# Side-chain substitutions in a minibinder against a SnoaL-like protein

An arginine projects from a helix of the target, a bacterial SnoaL-like domain-containing protein, beside a stretch rich in alanine and glycine. That helix, a neighboring strand and a proline-bearing loop face a helical minibinder of 63 residues.

Target sequence: MTERSEASVETLKAITAAFNAHDLDAIMEFFAEDCSLDMPRGPEPWGQRLTGKDAVRAGLATRFAGLPDVHYGEDRHWVSGDLGVSEWLLTGTRADGEKVCVRGCDHWEFRGGEVIRKDSYWKIVEPAT

Starting binder sequence: SLEEILEKLEEIAKEMRAEAKREGREDLLPHYLWDELFQEISPIKNRKEQDEMAYFAGTLLQQ

Folding the sequences together gives this model.
């Protein structure tokens, strides 16, 4: 079995492109079977943890259903060994017409060139007075 | 069948949303509702069918 490459900025850009295409098959090809995703909101200090490829896939589907036009723009990426960070500006429109525009980031962990963890964070945008 | 699963997802969402509204806990509903909906989705073996139910569940989370 050949050794897989470490995390790379090129890989993170490819993942972002797959997310912006809303292509669940392409996205999940990057993920290991035992992967996890921490959603940025949830009842726990880490948000809501989805474990395993099926749960992660389902969670992403619910995100795309909730924000059908979601787009991760202005993306910047950094890597160090098997760790990566993607920073972006998320835009989208909710079903009720409310516009979402928020900066956030993902912390990535890789193993053998596959994603084993995606840990997502969003800025909290408070309403203007 | 998918139709039965879909109807069950709708029933779960309707009942949990009504209960959350009565108890004033609607802010936590999406997280617990997702867990319940996924329990019905995860046994689906066909990838395309599972995706379809997950997308549908996403619409229920929006109301």
């Amino acid at each position: 079995m050949t050794e897989r490459s470490e995390a790379s900025v090129e890989t993170l850009k490819a993942i972002t492109a797959a997310f912006n295409a809303h292509d669940l098959d392409a996205i999940m090809e990057f993920f290991a079977e035992d992967c996890s995703l921490d959603m940025p909101r949830g009842p726990e200090p880490w948000g809501q943890r989805l474990t395993g490829k099926d749960a992660v896939r389902a969670g992403l589907a619910t995100r795309f259903a909730g924000l059908p036009d979601v787009h991760y723009g202005e993306d910047r990426h950094w890597v160090s060994g098997d760790l990566g960070v993607s920073e972006w500006l998320l835009t989208g429109t909710r079903a009720d017409g409310e516009k979402v525009c928020v900066r956030g980031c993902d912390h990535w962990e890789f193993r053998g060139g596959e994603v084993i963890r995606k840990d997502s964070y969003w800025k909290i945008v408070e309403p203007a007075t | 069948s998918l139709e039965e699963i879909l109807e069950k997802l709708e029933e779960i969402a309707k009942e949990m949303r009504a209960e959350a509204k009565r108890e004033g806990r609607e802010d936590l509903l999406p997280h617990y509702l997702w867990d319940e909906l996924f329990q019905e989705i995860s046994p689906i073996k066909n990838r395309k069918e599972q995706d379809e139910m997950a997308y549908f569940a996403g619409t229920l989370l929006q109301q």

All structures and outcomes here are computed rather than measured, with each effect drawn from a comparison of predicted interfaces. Each candidate is built on the best design so far and judged against it, and all substitutions are in the binder.

## Phenylalanine 38 to tryptophan

Phe38, in the binder's second helix, rests against target Asp54, Ala55 and Ala58. The binder bearing tryptophan is predicted to engage the target more tightly than the starting design does, and the substitution is kept. Trp38 meets the same residues, so its broader ring probably covers them more fully.

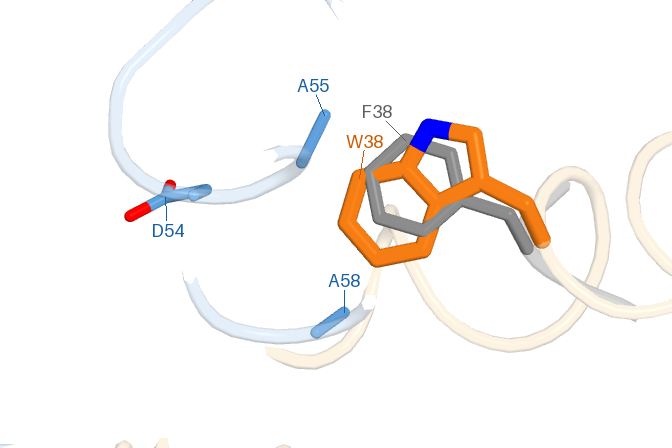
Phenylalanine 38 to tryptophan, with the old side chain gray, the new one orange, and target Asp54, Ala55 and Ala58 blue. In every panel, a dashed line is a polar contact in that particular model; the text goes by what most predictions agree on, which may be fewer bonds.

## Arginine 47 to proline and threonine 59 to isoleucine

In the binder's third helix, Arg47 forms a salt bridge with target Asp54 and lies against target Arg57, while Thr59 grazes target Ala65. Under these substitutions, the modelled interface becomes far weaker, and both are dropped. No reliable pose emerges. Proline removes a charge and may disturb the helix, though its effect is not isolated.

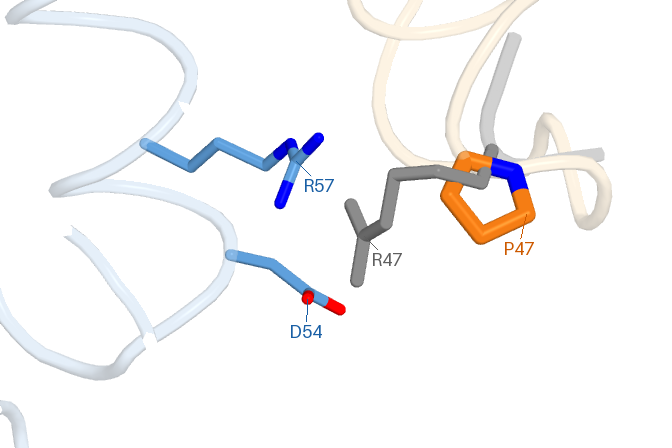
Arginine 47 to proline, beside target Asp54 and Arg57.

## Histidine 31 to phenylalanine

His31, in the binder's second helix, sits on the target loop of Arg41, Gly42 and Pro43, and makes a backbone hydrogen bond to target Gln48. Our model estimates that phenylalanine greatly boosts binding, so it is carried forward. Phe31 retains those contacts and also packs against Gln48. A less polar ring plausibly suits the flat surface around glycine and proline.

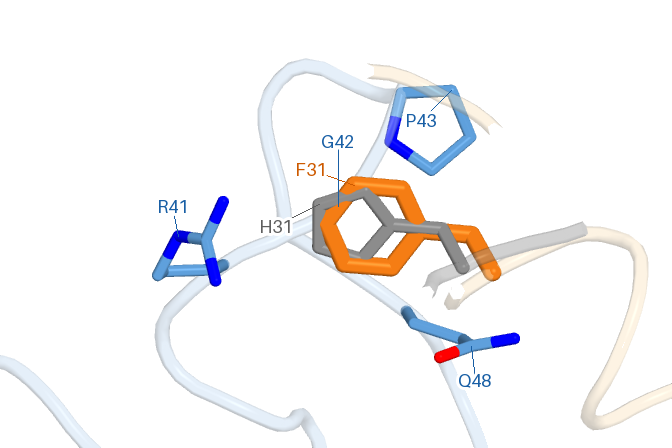
Histidine 31 to phenylalanine, with target Arg41, Gly42, Pro43 and Gln48.

## Arginine 47 to tryptophan and glutamine 50 to arginine

Binder Arg47 pairs with target Asp54, which binder Gln50, one turn along, only brushes. This candidate shows a large loss of predicted affinity and is set aside. Arg50 takes over the salt bridge, while Trp47 hardly reaches target Asp25 and Arg57. The relocated charge apparently cannot make up for the other changes.

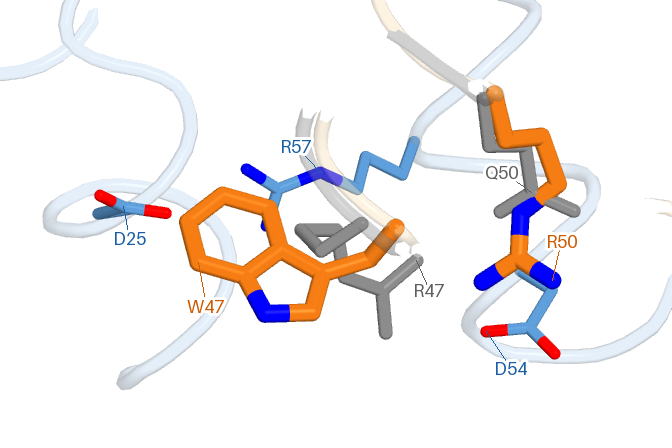
Arginine 47 to tryptophan and glutamine 50 to arginine, near target Asp25, Asp54 and Arg57.

## Aspartate 51 to glutamate

Asp51, in the binder's third helix, forms a salt bridge with target Arg57. The binder bearing glutamate is expected to engage the target far less tightly than the best design so far, so aspartate stays. The candidate cannot be placed with confidence. Since the charge is unchanged, side-chain length probably matters here.

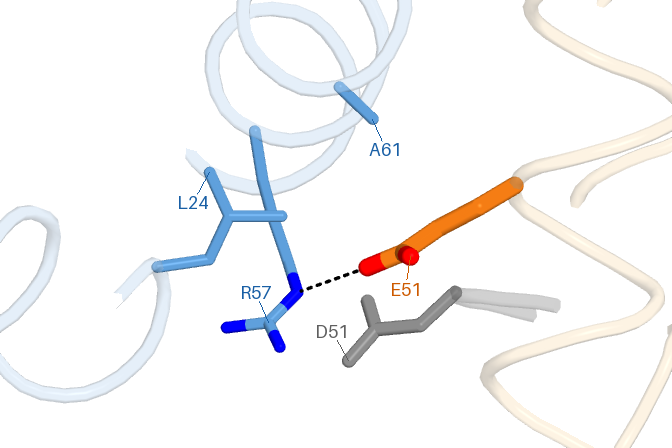
Aspartate 51 to glutamate, with target Leu24, Arg57 and Ala61.

## Phenylalanine 31 to glutamine and glutamine 50 to tyrosine

Binder Phe31 covers the target's loop and Gln48, while binder Gln50 skims target Asp54. Under this pair, the computed interface becomes much weaker, and neither is kept. Tyr50 lies against target Asp54, Arg57 and Ala58 and hydrogen-bonds to the Asp54 backbone, but Gln31 retains only target Pro43, and binder Arg47 loses its salt bridge. Those losses seem to outweigh the added contacts.

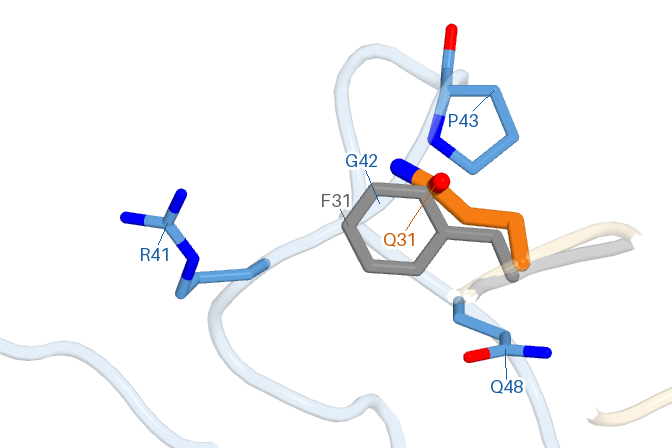
Phenylalanine 31 to glutamine, with target Arg41, Gly42, Pro43 and Gln48.

## Glycine 58 to arginine

Gly58, in the binder's third helix, makes faint contact with target Thr62 and Ala65. Our model estimates that arginine sharply diminishes binding, so glycine remains. There is no dependable pose to inspect, but the helices may approach too closely here to admit a long side chain.

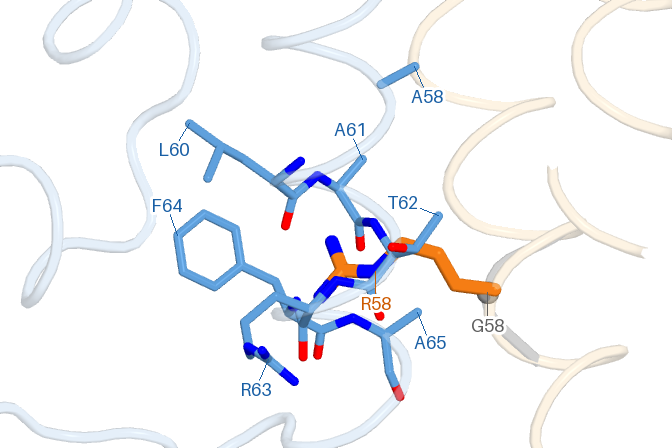
Glycine 58 to arginine, laid onto the earlier design's pose near target Ala61, Thr62 and Ala65.

## Tryptophan 34 to glutamate and tyrosine 55 to leucine

Trp34, in the binder's second helix, covers target Leu50, Ala58, Gly59 and Thr62. Tyr55, in the third, contacts target Leu24, Ala61, Phe64 and Ala65. Predicted affinity falls steeply for this candidate, which is discarded. Its placement is uncertain. Removing two rings from largely nonpolar patches is a likely cause, with neither share known.

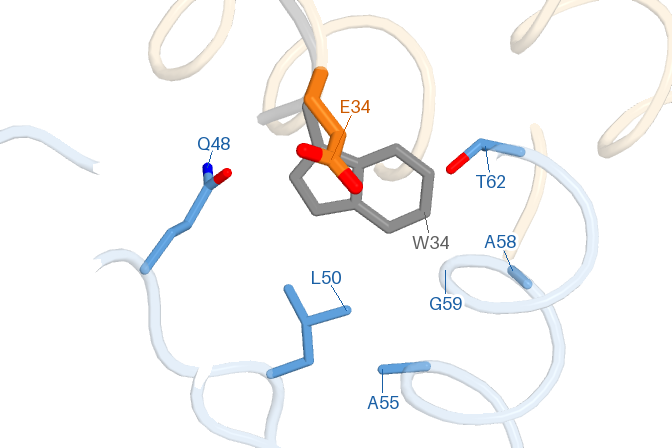
Tryptophan 34 to glutamate, overlaid on the earlier design's pose by target Leu50, Ala58, Gly59 and Thr62.

## Tryptophan 34 to phenylalanine and alanine 54 to histidine

Binder Trp34 occupies the patch around target Gly59, and Ala54, in the binder's third helix, meets target Ala58. The binder bearing both substitutions is predicted to hold the target less tightly than the best design so far, and is not retained. Phe34 keeps tryptophan's partners, while His54 touches target Ala58 and Ala61. Histidine may crowd the interface, although the contacts do not establish this.

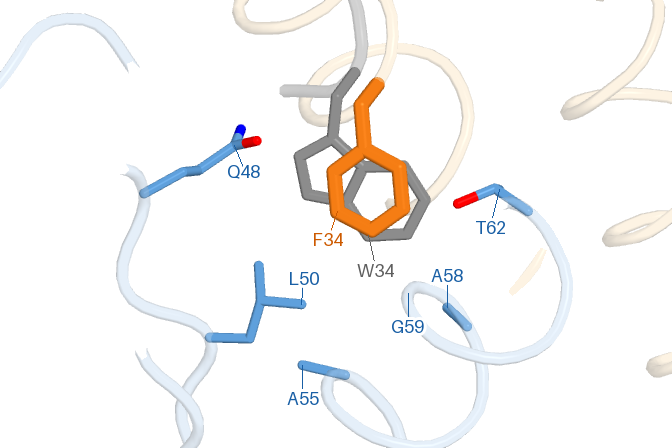
Tryptophan 34 to phenylalanine, with target Leu50, Ala58, Gly59 and Thr62.

## Tryptophan 34 to phenylalanine and leucine 61 to isoleucine

Binder Trp34 shares target Thr62 with Leu61, near the binder's C terminus. Under these substitutions, the modelled interface becomes stronger, and both are adopted. Phe34 covers the same patch as tryptophan, Ile61 only grazes Thr62, and binder Asp35 gains a hydrogen bond to target Gln48. The contrast with the previous candidate suggests that His54 is unfavorable, but neither substitution here can take sole credit.

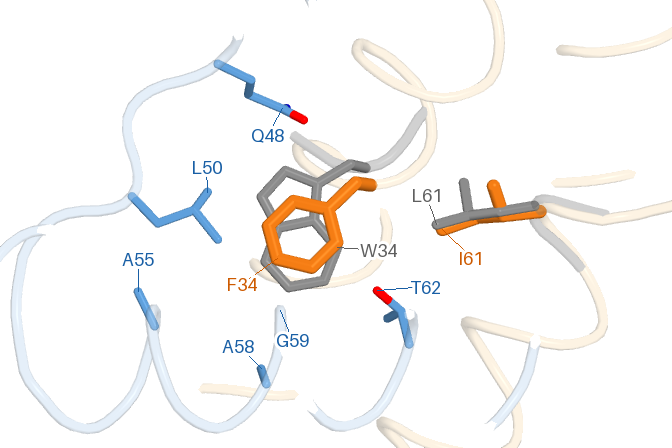
Tryptophan 34 to phenylalanine and leucine 61 to isoleucine, with target Gln48, Leu50, Ala58, Gly59 and Thr62.

## Leucine 6 to arginine and glutamine 62 to asparagine

Leu6, in the binder's first helix, has no consistent target contact, while Gln62, ending the third, rests on target Gly66. Our model estimates that the pair boosts binding, and both go forward. Arg6 likewise finds no steady partner. Asn62 keeps the Gly66 contact and adds a hydrogen bond to the backbone of target Thr62, a possible explanation that leaves a role for Arg6 open.

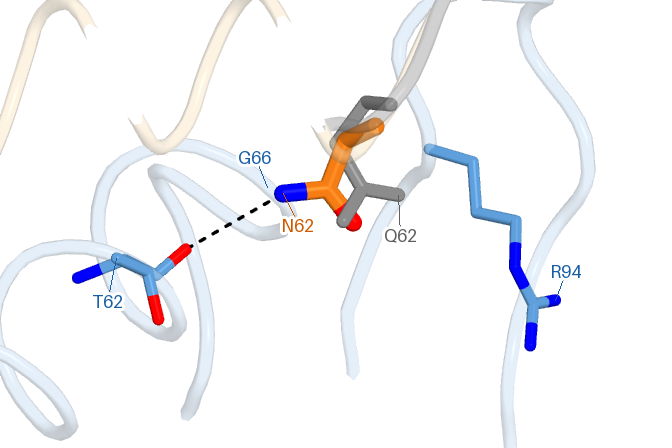
Glutamine 62 to asparagine, near target Thr62, Gly66 and Arg94.

## Tryptophan 38 to glutamine

Binder Trp38 spans target Asp54, Ala55 and Ala58. The glutamine candidate shows a loss of predicted affinity, so tryptophan stays. Gln38 scarcely reaches those residues, and binder Asp51 now sits near the like-charged target Asp25. This shallow surface seems to reward a broad ring.

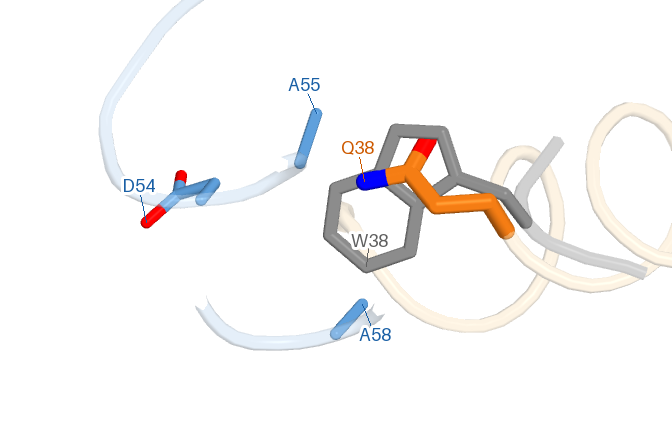
Tryptophan 38 to glutamine, beside target Asp54, Ala55 and Ala58.

## Phenylalanine 31 to tyrosine

Binder Phe31 lies across target Arg41, Gly42, Pro43 and Gln48. The binder bearing tyrosine is predicted to engage the target about as tightly as the best design so far, which stays unchanged. Tyr31 preserves the packing and the backbone hydrogen bond, suggesting that the ring does the work and the hydroxyl adds little.

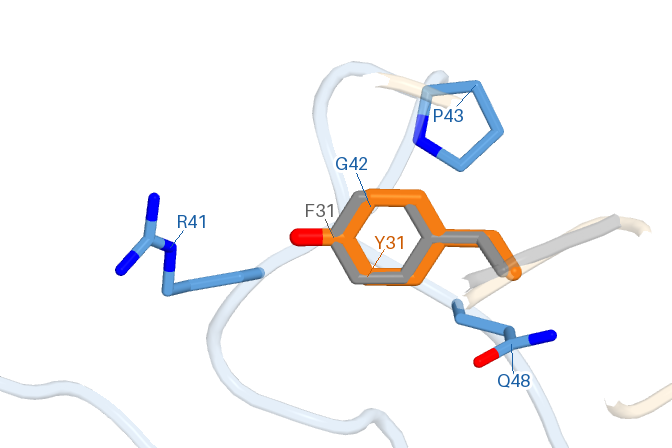
Phenylalanine 31 to tyrosine, with target Arg41, Gly42, Pro43 and Gln48.

## Phenylalanine 34 to aspartate

Binder Phe34 presses against target Leu50, Ala58, Gly59 and Thr62. Under this substitution, the computed interface becomes far weaker, and phenylalanine is retained. Asp34 merely brushes target Gln48, and the binder shifts: its Phe31 leaves target Gly42 and Pro43 for Arg63 and Trp122, and its Asp27 pairs with target Arg41. The cost of burying a charge on a mostly nonpolar patch probably drives the move.

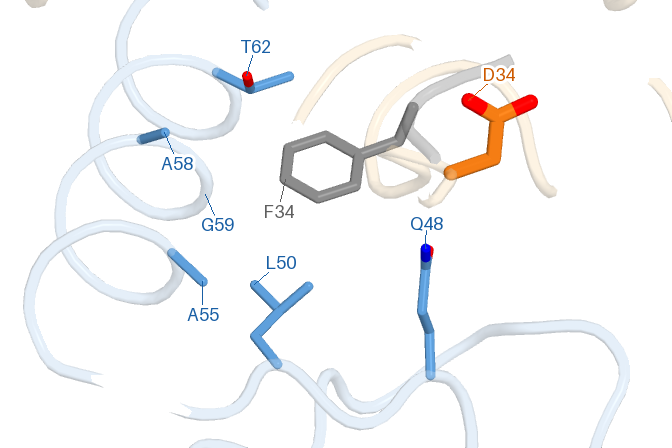
Phenylalanine 34 to aspartate, with target Gln48, Leu50, Ala58, Gly59 and Thr62.

## Phenylalanine 31 to threonine and arginine 47 to tyrosine

Binder Phe31 covers the target loop, and binder Arg47 bridges to target Asp54. Our model estimates that these substitutions greatly diminish binding, and both are dropped. Thr31 keeps target Pro43 and Gln48 but loses Arg41 and Gly42, and binder Tyr32 comes off Pro43. Tyr47 replaces the salt bridge with a hydrogen bond. Reduced loop coverage and lost charge pairing may both contribute.

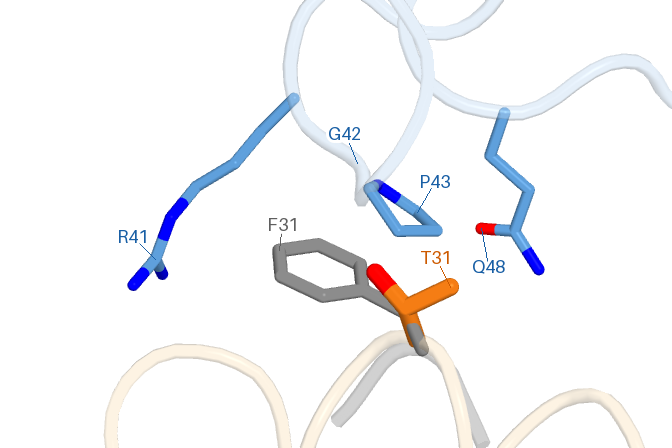
Phenylalanine 31 to threonine, with target Arg41, Gly42, Pro43 and Gln48.

## Arginine 47 to tryptophan

Binder Arg47 pairs with target Asp54 while lying close to the positive charge of target Arg57. This candidate loses predicted affinity, so arginine remains. Trp47 rests against Arg57 but offers Asp54 no partner. The salt bridge appears to be worth more than any relief from repulsion between the arginines.

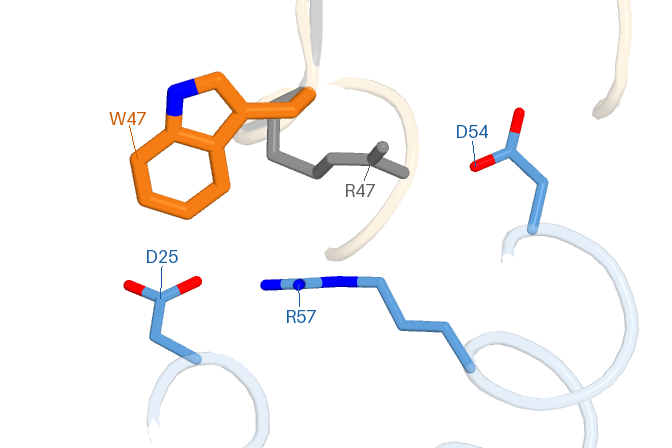
Arginine 47 to tryptophan, near target Asp25, Asp54 and Arg57.

## Aspartate 51 to leucine and alanine 54 to glycine

Binder Asp51 pairs with target Arg57, and binder Ala54 touches target Ala58. The binder bearing both substitutions is expected to engage the target far less tightly than the best design so far, and is set aside. No trustworthy pose results. Leucine cannot form the salt bridge and glycine tends to loosen helices, so either could be responsible.

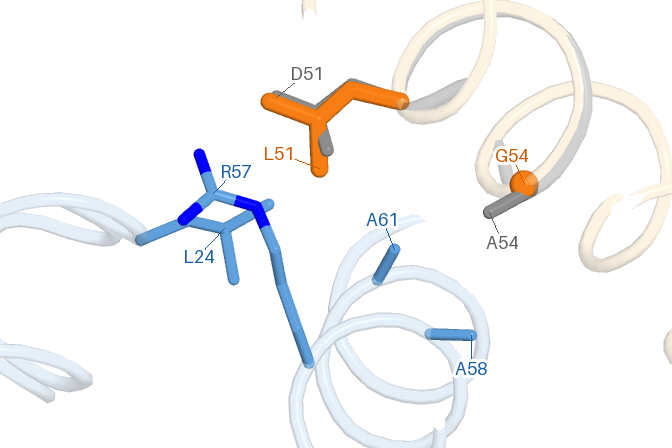
Aspartate 51 to leucine and alanine 54 to glycine, laid onto the earlier design's pose by target Leu24, Arg57, Ala58 and Ala61.

## Alanine 20 to tyrosine and tyrosine 55 to isoleucine

Ala20, in the binder's first helix, makes no lasting target contact, whereas binder Tyr55 nestles among target Leu24, Ala61, Phe64 and Ala65. Under this pair, the modelled interface becomes much weaker, and neither is kept. The binder's position is uncertain. Loss of the Tyr55 ring is a plausible cause, though Tyr20 could also disturb the fold.

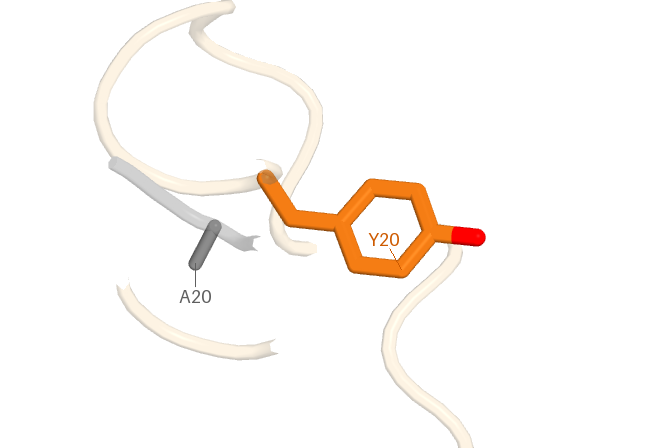
Alanine 20 to tyrosine, overlaid on the earlier design's pose, with no target residue near enough to draw.

## What this target wants from a binder

The overall best design combines leucine 6 to arginine, histidine 31 to phenylalanine, tryptophan 34 to phenylalanine, phenylalanine 38 to tryptophan, leucine 61 to isoleucine and glutamine 62 to asparagine. Its interface is confidently modelled, and its predicted binding is far better than the starting design's.

Final binder sequence: SLEEIREKLEEIAKEMRAEAKREGREDLLPFYLFDELWQEISPIKNRKEQDEMAYFAGTLINQ

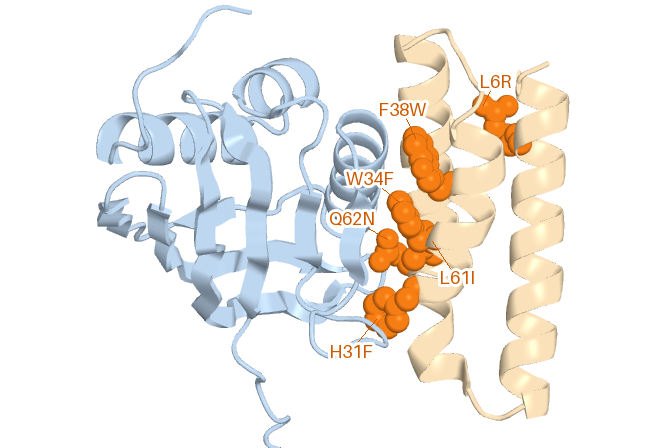
The final complex, with the target pale blue, the binder pale orange, and side chains that differ from the start as orange spheres.

The predictions favor an aromatic face on the binder's second helix: phenylalanine or tyrosine at 31 against the target loop, a ring at 34 over target Gly59, and tryptophan at 38 across target Ala55 and Ala58. Binder Leu28 and Tyr32 add packing against target Pro43, and binder Asp35 hydrogen-bonds to target Gln48.

On the third helix, they favor matched charges, with binder Arg47 facing target Asp54 and the short binder Asp51 facing target Arg57. Binder positions 54 and 58 seem best kept small. Binder Tyr55 by target Phe64 and binder Asn62 by the backbone of target Thr62 also appear favorable, although the evidence at 54, 55 and 62 comes only from paired substitutions.

The predictions argue against an acidic residue at binder position 34, smaller polar replacements for the rings at 31 and 38, and disturbing either salt bridge, even by lengthening aspartate to glutamate.